# A helical minibinder against a bacterial SET domain methyltransferase

The site on this bacterial SET domain-containing protein-lysine N-methyltransferase poses a mixed chemical problem. Aliphatic and aromatic side chains lie beside a glycine-rich loop whose polar backbone is available for hydrogen bonding. A binder has to cover the nonpolar surface while compensating any polar groups it strips of water. Nothing here has been made or assayed, so all structures and outcomes are computed predictions.

Target sequence: MKPDDRFEPTEITPGVVVSVHRCRSEFVGVARADGAYRLIAVRRIVVGARLFRIEGEKTHQPTRYSLQIGESLHLDLGCGSSVEEVFDGYYWRFMNHSCDPNTLVRCQEVMASHDIEPWADITFNYNTTEYDMAEPFGCHCGSSRCLGTIKGFKHLAQEERERLRPSLAPYLSRLIRSGVEPEPV

Starting binder, 64 residues: SLEEKFKEDMEFFMEIGMDVDFFERRQKVILKKMKRKGSSPEEIEEVKKVYEKMIKEYKKKQQQ

Co-folded model of the target and the binder:
């Protein structure tokens, strides 16, 4: 089955149609537009809602969209996965970064940190899970707190680390509490 | 065709950010599944050649 067979034309605003696949979570879908995939809300979501759990194959080799869960441990797509499984089980890989996100990822649970309107991108701050990103990128989220370049937790100033403290992945919280971090490169 | 199917499969996974290591591991899993399901040696060789070609092309792009 081709990926496109799972997507339905959806008018997300007047005059704007995108192809959407509704995921197993009742809250989210994958949008296909302009040659890219992104995770979006498919209904209004209230703050505090648990959207889904992130599950994947454990690996020591990160990819562009893997999720870091430990100092040298990541979750990613299983190498034998079907295309169907990507959209049904690995759709978390399509969450974009925002410096002012609408979710947080904690203990592999994705929870709304704001009320989220239908068709909005589902976002989290990548610096709250990724320690040292192999592929830093420029951020255009537009937030007054935008970091400009997204590089991972390692590269954050102390002030920003403290601001993000409530949203950090457990392994990062432990690094802060211990006071011992790997040396910067 | 079978070749077209696997080529589309690999192109999809390239699009969603998978790396060379993923494809090398995936090739082994896919070929094992084909043998277990009784695919002919000719079909298995065809799929193997498609994966080898795509992996080679991917490696070339990374060297640029």
């Amino acid at each position: 089955m081709k990926p496109d067979d799972r997507f339905e034309p959806t008018e997300i605003t007047p005059g704007v149609v995108v192809s959407v696949h509704r995921c197993r979570s009742e809250f989210v879908g994958v949008a296909r537009a302009d040659g890219a995939y992104r995770l979006i809300a498919v209904r209004r979501i209230v703050v505090g809602a648990r959207l889904f759990r992130i599950e994947g194959e454990k690996t020591h080799q990160p990819t562009r969209y893997s999720l870091q869960i430990g100092e040298s441990l990541h979750l990613d797509l299983g190498c034998g996965s079907s295309v169907e499984e990507v959209f049904d089980g690995y759709y978390w890989r399509f969450m974009n970064h925002s410096c002012d996100p609408n979710t947080l990822v904690r203990c592999q649970e994705v929870m709304a940190s704001h009320d989220i309107e239908p068709w909005a991108d589902i976002t989290f701050n990548y610096n709250t899970t990724e320690y040292d990103m192999a592929e830093p990128f420029g951020c255009h989220c537009g937030s007054s707190r935008c970091l400009g370049t997204i590089k991972g937790f390692k590269h954050l100033a102390q002030e920003e680390r403290e601001r993000l403290r409530p949203s950090l992945a457990p392994y990062l919280s432990r690094l802060i509490r211990s006071g011992v971090e790997p040396e910067p490169v | 065709s079978l070749e077209e199917k696997f080529k589309e499969d690999m192109e999809f996974f390239m699009e969603i950010g998978m790396d060379v290591d993923f494809f090398e591991r995936r090739q082994k899993v896919i070929l094992k599944k084909m043998k277990r399901k009784g695919s002919s040696p000719e079909e298995i060789e065809e799929v193997k050649k498609v994966y080898e070609k795509m992996i080679k092309e991917y490696k070339k792009k990374q060297q640029q």

In the starting model, binder helix 1 sets Phe12, Phe13 and Ile16 against a nonpolar patch around target Val86, while its Glu15 pairs with target Arg32. Met18, in the binder's connecting loop, touches target Leu77. Helix 2 lays Phe22, Arg25, Arg26 and Val29 along the target loop at Cys79. Each variant is compared with the parent, meaning the best design so far.

## The two helices and their connecting loop

Met18 to Glu with Phe22 to Ile ranks far worse than the parent. Both original residues touch target Leu77, and neither replacement does. Glu18 forms a salt bridge with target Arg93, while Ile22 only grazes target Cys79. Binder Ile16 also loses its contact with target Val86 and its backbone hydrogen bond to Arg93. The new ion pair apparently cannot repay these losses.

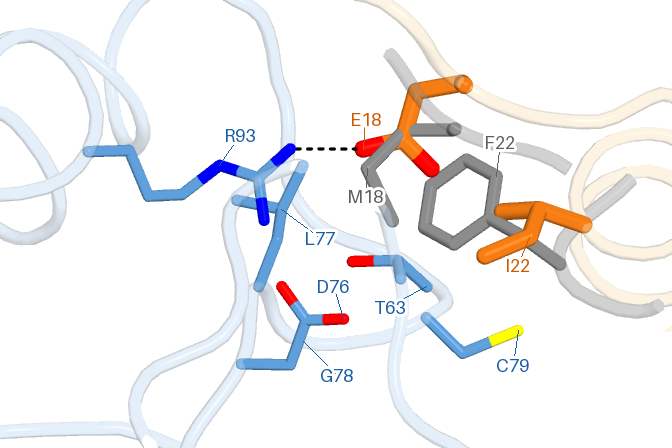
Met18 to Glu and Phe22 to Ile near target Leu77, Cys79 and Arg93, with old side chains gray, new ones orange and target residues blue. Each close-up shows one of several predicted models, with close polar atoms joined by dashes; the text follows the consensus of the predictions, so the two can differ.

Phe12 to Tyr with Glu15 to His is predicted to be strongly deleterious. Phe12 contacts target Pro3, Tyr37, Val83, Val86 and Phe87, but the tyrosine lets go of Tyr37 and Val86. His15 leans on Tyr37 and gives up the salt bridge to target Arg32. The added hydroxyl may fit poorly in nonpolar surroundings, though the lost charge could also matter.

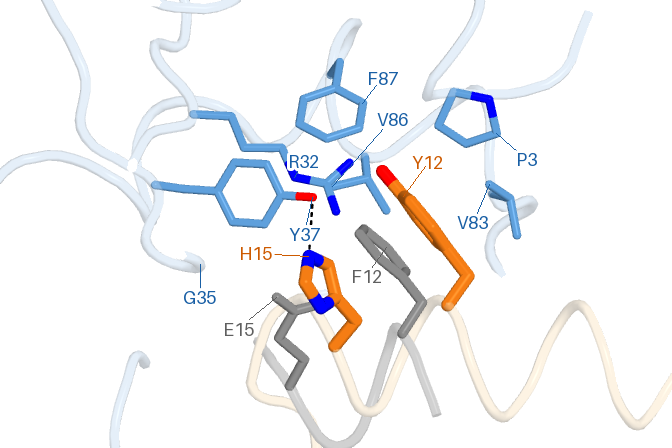
Phe12 to Tyr and Glu15 to His, with target Arg32, Tyr37, Val86 and Phe87.

Glu15 to Pro with Arg25 to Trp comes out far behind in the prediction, and the binder cannot be placed reliably. Proline lacks both the charge that pairs with target Arg32 and the amide hydrogen a helix needs. Tryptophan puts a rigid ring where a flexible arginine lay against target Cys79. Either could be disruptive.

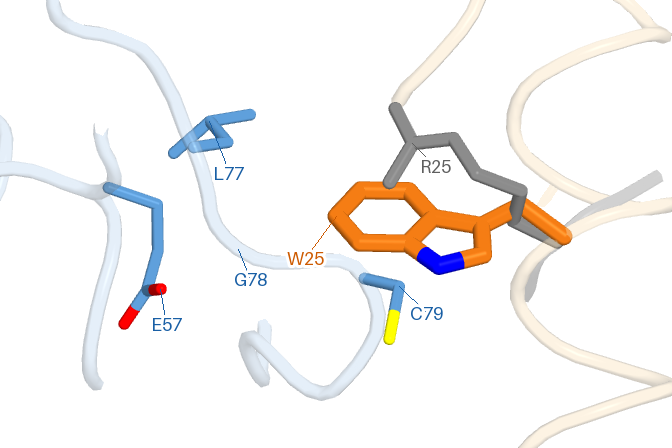
Arg25 to Trp beside target Leu77, Gly78 and Cys79.

Asp19 to Asn with Phe22 to Tyr is predicted to be neutral, and the parent stays. Asn19 brushes target Pro62 and Thr63, where the aspartate had no steady contact. Tyr22 keeps the ring on target Leu77 and Cys79 and adds a hydrogen bond to the Gly78 backbone, while binder Phe13 slips off target Val86. Position 22 seems to accommodate a polar aromatic, although the extra bond brings no net gain here.

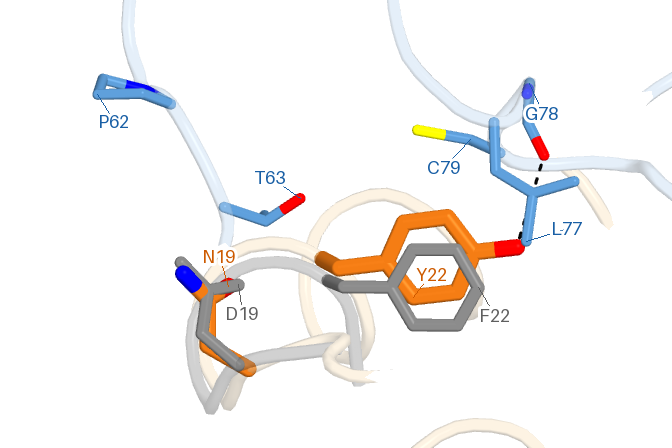
Asp19 to Asn and Phe22 to Tyr, with target Pro62, Thr63 and Leu77 to Cys79.

Phe12 to Trp with Phe22 to Leu gives a much poorer predicted binder, with no trustworthy model of the complex. Tryptophan may be too bulky for the space among target Tyr37, Val83, Val86 and Phe87, and leucine offers target Leu77 and Cys79 less surface than a ring does.

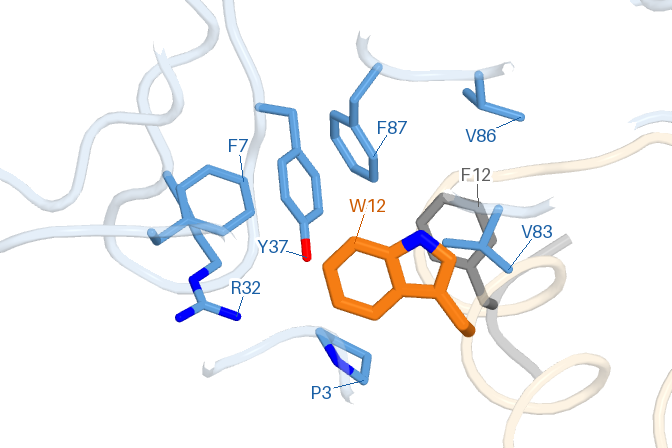
Phe12 to Trp among target Tyr37, Val83, Val86 and Phe87.

Phe13 to Met with Arg26 to Lys ranks worse. Met13 retains target Leu77 and Val86 and also reaches Val83. Lys26, like the arginine, hydrogen-bonds to the backbone of target Cys79 and Ser81. Elsewhere, binder Asp9 gains a contact with Val83, and Glu15 loses its salt bridge. With so much preserved, the contacts do not clearly explain the drop.

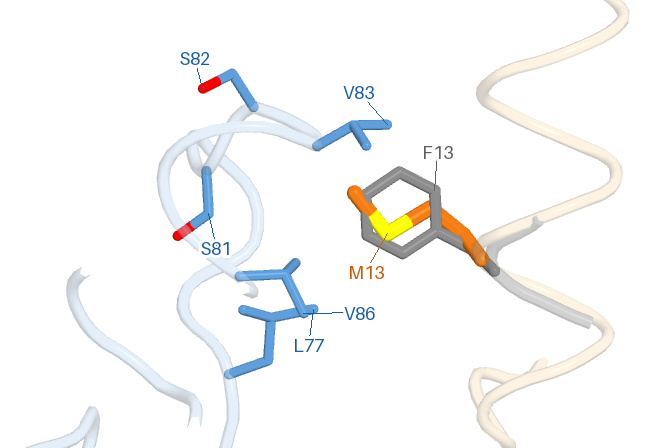
Phe13 to Met near target Leu77, Val83 and Val86.

## The Val86 patch and its margins

Phe12 to Asp with Lys33 to Phe is computed to be highly unfavorable, and the binder's position becomes uncertain. Lys33 only skimmed target Gly80, so the likelier cause is position 12, where a small carboxylate replaces a ring surrounded by nonpolar target side chains. Burying such a charge is costly.

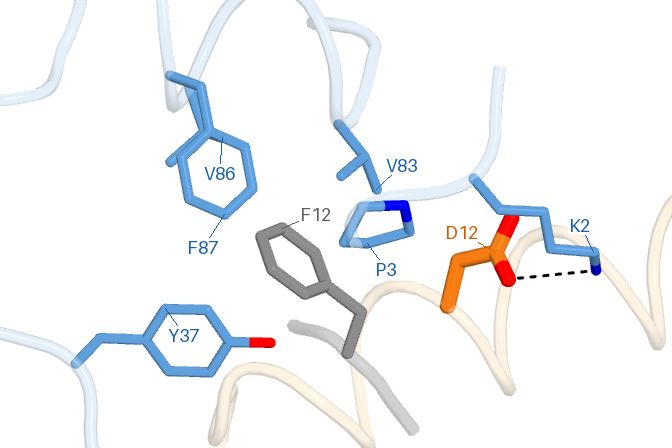
Phe12 to Asp, with target Pro3, Tyr37, Val83, Val86 and Phe87.

Phe13 to Lys with Phe22 to Leu ranks far worse and yields no dependable binding mode. Both rings help cover target Leu77 in the parent. Exchanging one for a charged chain and the other for a smaller aliphatic group plausibly undoes that cover.

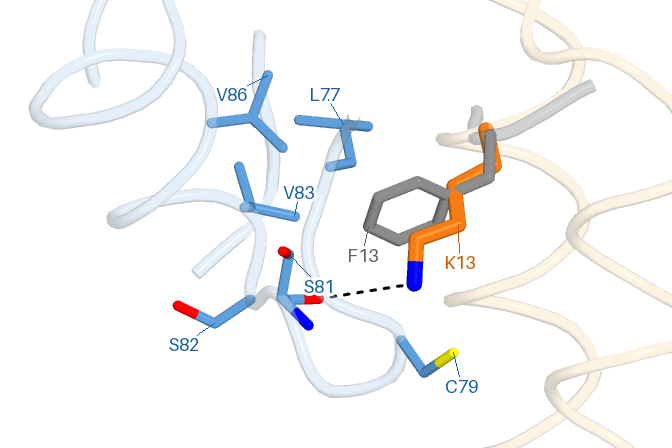
Phe13 to Lys beside target Leu77, Val83 and Val86.

With Glu8 to Ala and Arg26 to Leu, the design falls far behind in the prediction, and its placement is again unresolved. Glu8 has only a glancing contact with target Lys2. Arg26 probably matters more, since a leucine side chain cannot hydrogen-bond to the backbone of target Cys79 and Ser81.

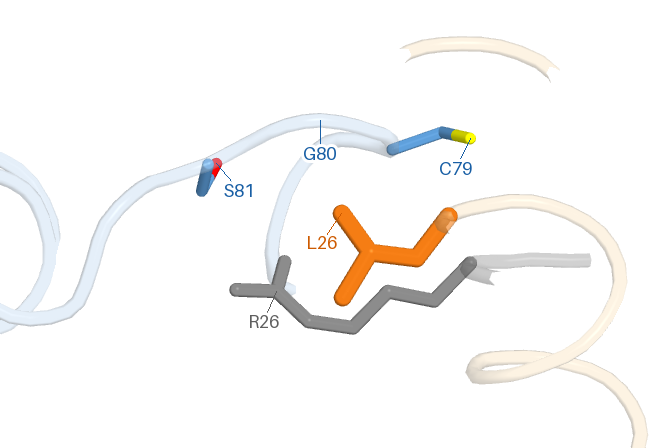
Arg26 to Leu next to target Cys79, Gly80 and Ser81.

Phe13 to Ile with Ile16 to Lys is predicted to be very deleterious, and no reliable complex emerges. Ile16 normally nestles against target Tyr37, Val86 and Phe94. Lysine would bring a positive charge into that nonpolar spot, close to target Arg93, while the shorter, branched Ile13 may not span target Leu77 and Val86.

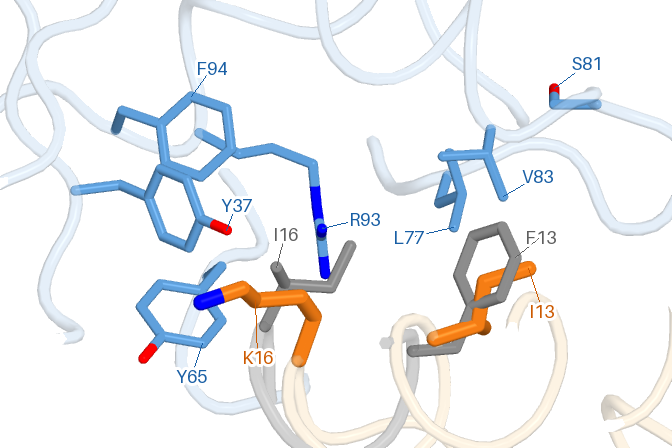
Phe13 to Ile and Ile16 to Lys, with target Tyr37, Leu77, Arg93 and Phe94.

Glu8 to Met with Phe13 to Met ranks about level with the parent and is not kept. Met8 rests against target Lys2, which the glutamate hardly reached. Met13 holds target Val86 but releases Leu77. A long, flexible nonpolar chain thus seems tolerable at 13, hinting that Lys26 contributed to the earlier decline, though Met8 could be masking a cost.

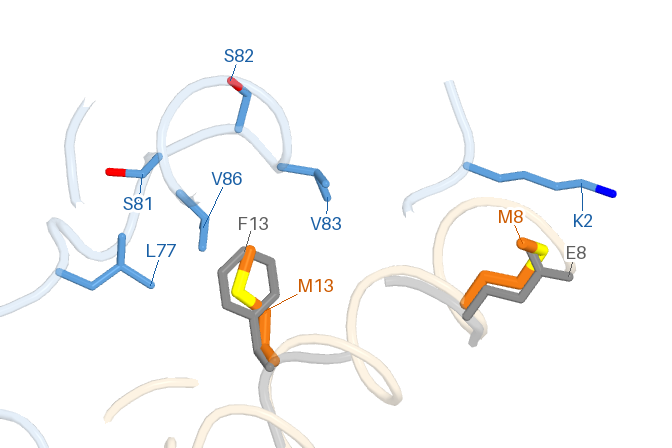
Glu8 to Met and Phe13 to Met, with target Lys2, Leu77 and Val86.

Phe12 to Met with Phe13 to His is a far poorer predicted binder, and it shifts on the target. Of the contacts Phe12 made, Met12 keeps only target Pro3. His13 leaves target Leu77 and Val86 for Ser82, Val83 and a hydrogen bond to the Ser81 backbone. Binder Ile16 trades target Phe94 for Phe87, and binder Glu15 approaches the like charge of target Asp4. The two phenyl rings appear to help hold helix 1 in register.

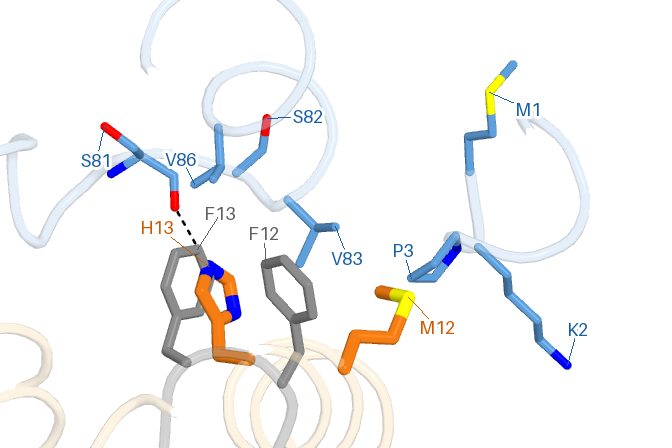
Phe12 to Met and Phe13 to His, with target Pro3, Ser81, Ser82 and Val83.

Phe12 to Ser with Arg26 to Thr ranks much worse, leaving no credible docked arrangement. Serine cannot fill the space the ring occupied beside target Val86 and Phe87, and threonine is probably too short to reach the backbone of target Cys79 and Ser81.

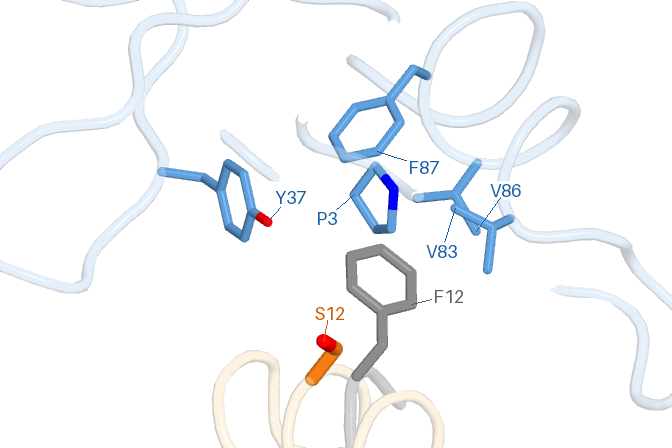
Phe12 to Ser, overlaid on the parent's pose, near target Tyr37, Val83, Val86 and Phe87.

Ile16 to Asp with Arg26 to Glu is computed to be strongly unfavorable, and the model cannot settle on a placement. Asp16 would put a charge against target Val86 and Phe94. Glu26 replaces a hydrogen-bond donor with an acceptor, a likely mismatch for the target loop's backbone carbonyls.

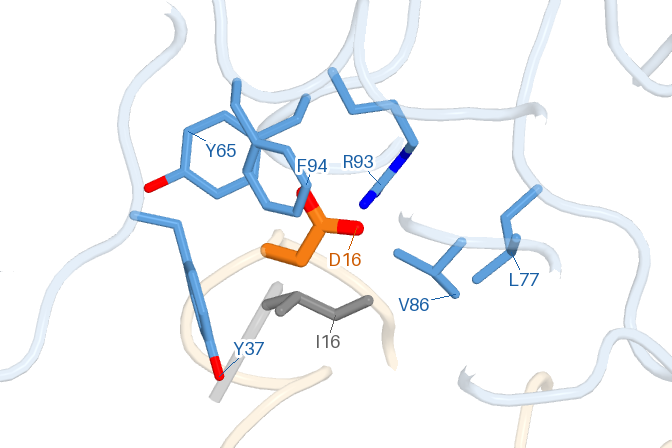
Ile16 to Asp, overlaid on the parent's pose, near target Tyr37, Val86, Arg93 and Phe94.

## The Leu77 to Ser81 loop and the rim

Phe13 to Val with Phe22 to Glu comes out far behind in the prediction, without a well-defined complex. Valine has little reach toward target Leu77 and Val86, and glutamate offers a carboxylate where Leu77 and Cys79 met an aromatic face. Again, the nonpolar cover is probably lost.

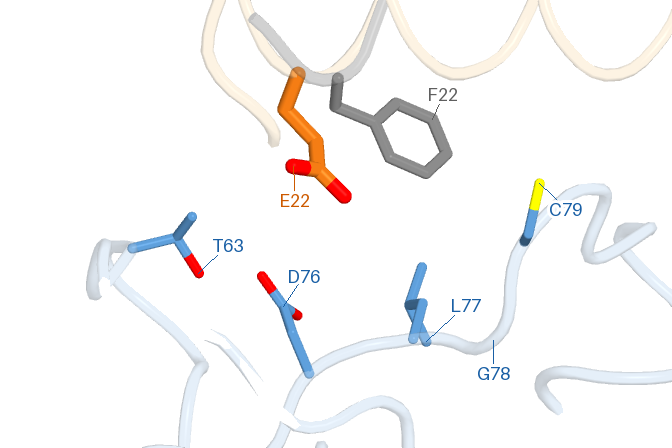
Phe22 to Glu beside target Leu77, Gly78 and Cys79.

Glu15 to Leu with Arg26 to Met makes a poorer predicted binder. Leu15 touches target Tyr37 in place of pairing with Arg32. Met26 still lies against target Cys79 but forms no hydrogen bonds to the loop, and binder Phe13 loses target Val86. Nonpolar contact seems an incomplete substitute for the polar interactions.

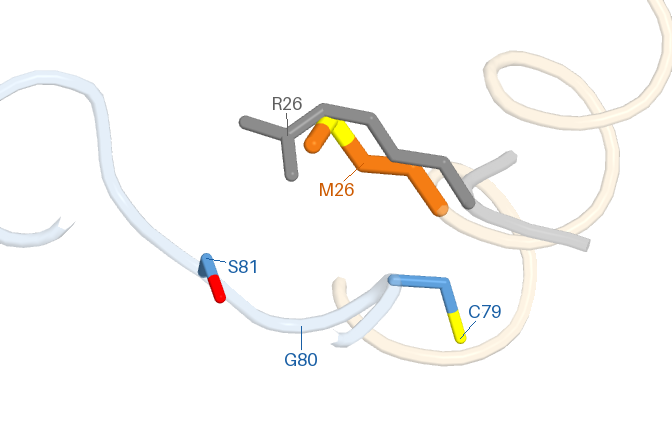
Arg26 to Met, with target Cys79, Gly80 and Ser81.

Phe22 to Trp with Lys33 to Arg ranks better and becomes the new parent. Trp22 keeps target Leu77 and Cys79, extends over Gly78 and hydrogen-bonds to the Leu77 backbone. Arg33 turns the lysine's faint contact with target Gly80 into a backbone hydrogen bond. Binder Phe13 again loses target Val86. Both new side chains are donors that suit an exposed backbone, and the gain cannot be assigned to either alone.

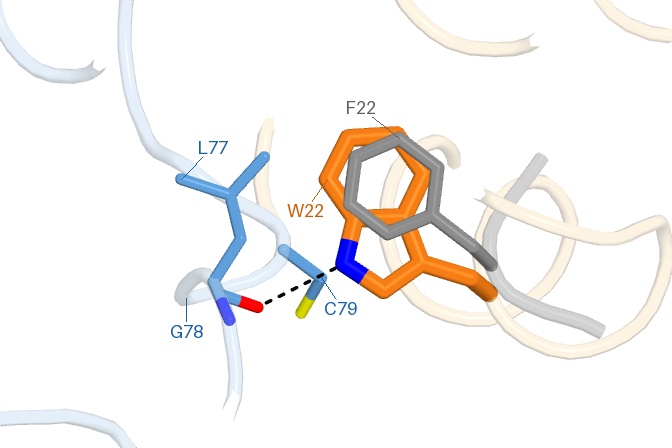
Phe22 to Trp against target Leu77, Gly78 and Cys79.

Glu8 to Arg with Asp19 to Ser, made on that new parent, is predicted to be beneficial and is carried forward. Neither glutamate nor arginine at 8 makes a steady target contact. Ser19 just brushes target Thr63, where aspartate brushed Pro62 and Thr63. The contacts do not explain the gain, though removing two negative charges might alter longer-range electrostatics.

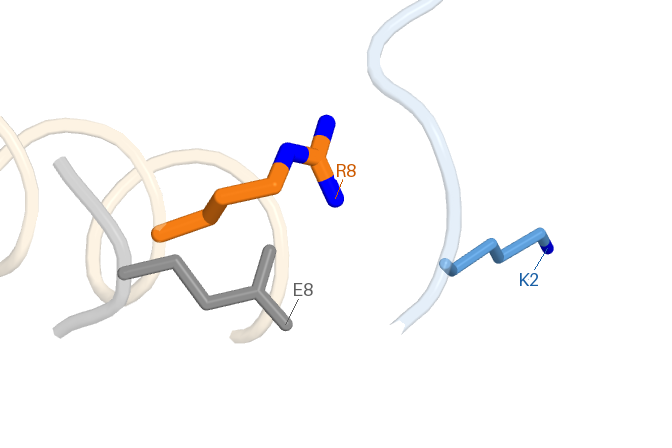
Glu8 to Arg, with target Lys2.

## The whole interface

The best design overall combines Glu8 to Arg, Asp19 to Ser, Phe22 to Trp and Lys33 to Arg. It ranks better than the start, and its interface is modelled with confidence.

Final binder: SLEEKFKRDMEFFMEIGMSVDWFERRQKVILKRMKRKGSSPEEIEEVKKVYEKMIKEYKKKQQQ

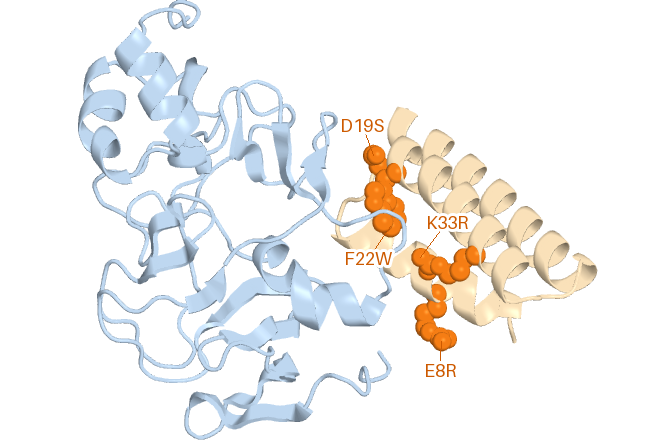
The final complex, with the target pale blue, the binder pale orange and side chains that differ from the start as orange spheres.

Because mutations come in pairs, preferences at single positions are inferences. On the nonpolar patch, the predictions favor phenylalanine at binder position 12, against target Tyr37, Val83, Val86 and Phe87; every variant replacing it ranks far worse. They favor phenylalanine at 13, with methionine a possible substitute, and isoleucine at 16, against target Val86 and Phe94. Met18 adds cover for target Leu77.

Along the target loop, the predictions favor an aromatic ring at binder position 22, with tryptophan in the best design, and arginines at 26 and 33 that hydrogen-bond to the backbone of Cys79, Gly80 and Ser81. Binder Arg25 also rests on Cys79, while positions 8 and 19 are peripheral and accept change. The predictions argue against charges in the nonpolar contacts, shorter side chains at 13, nonaromatic ones at 22, and giving up the arginine at 26.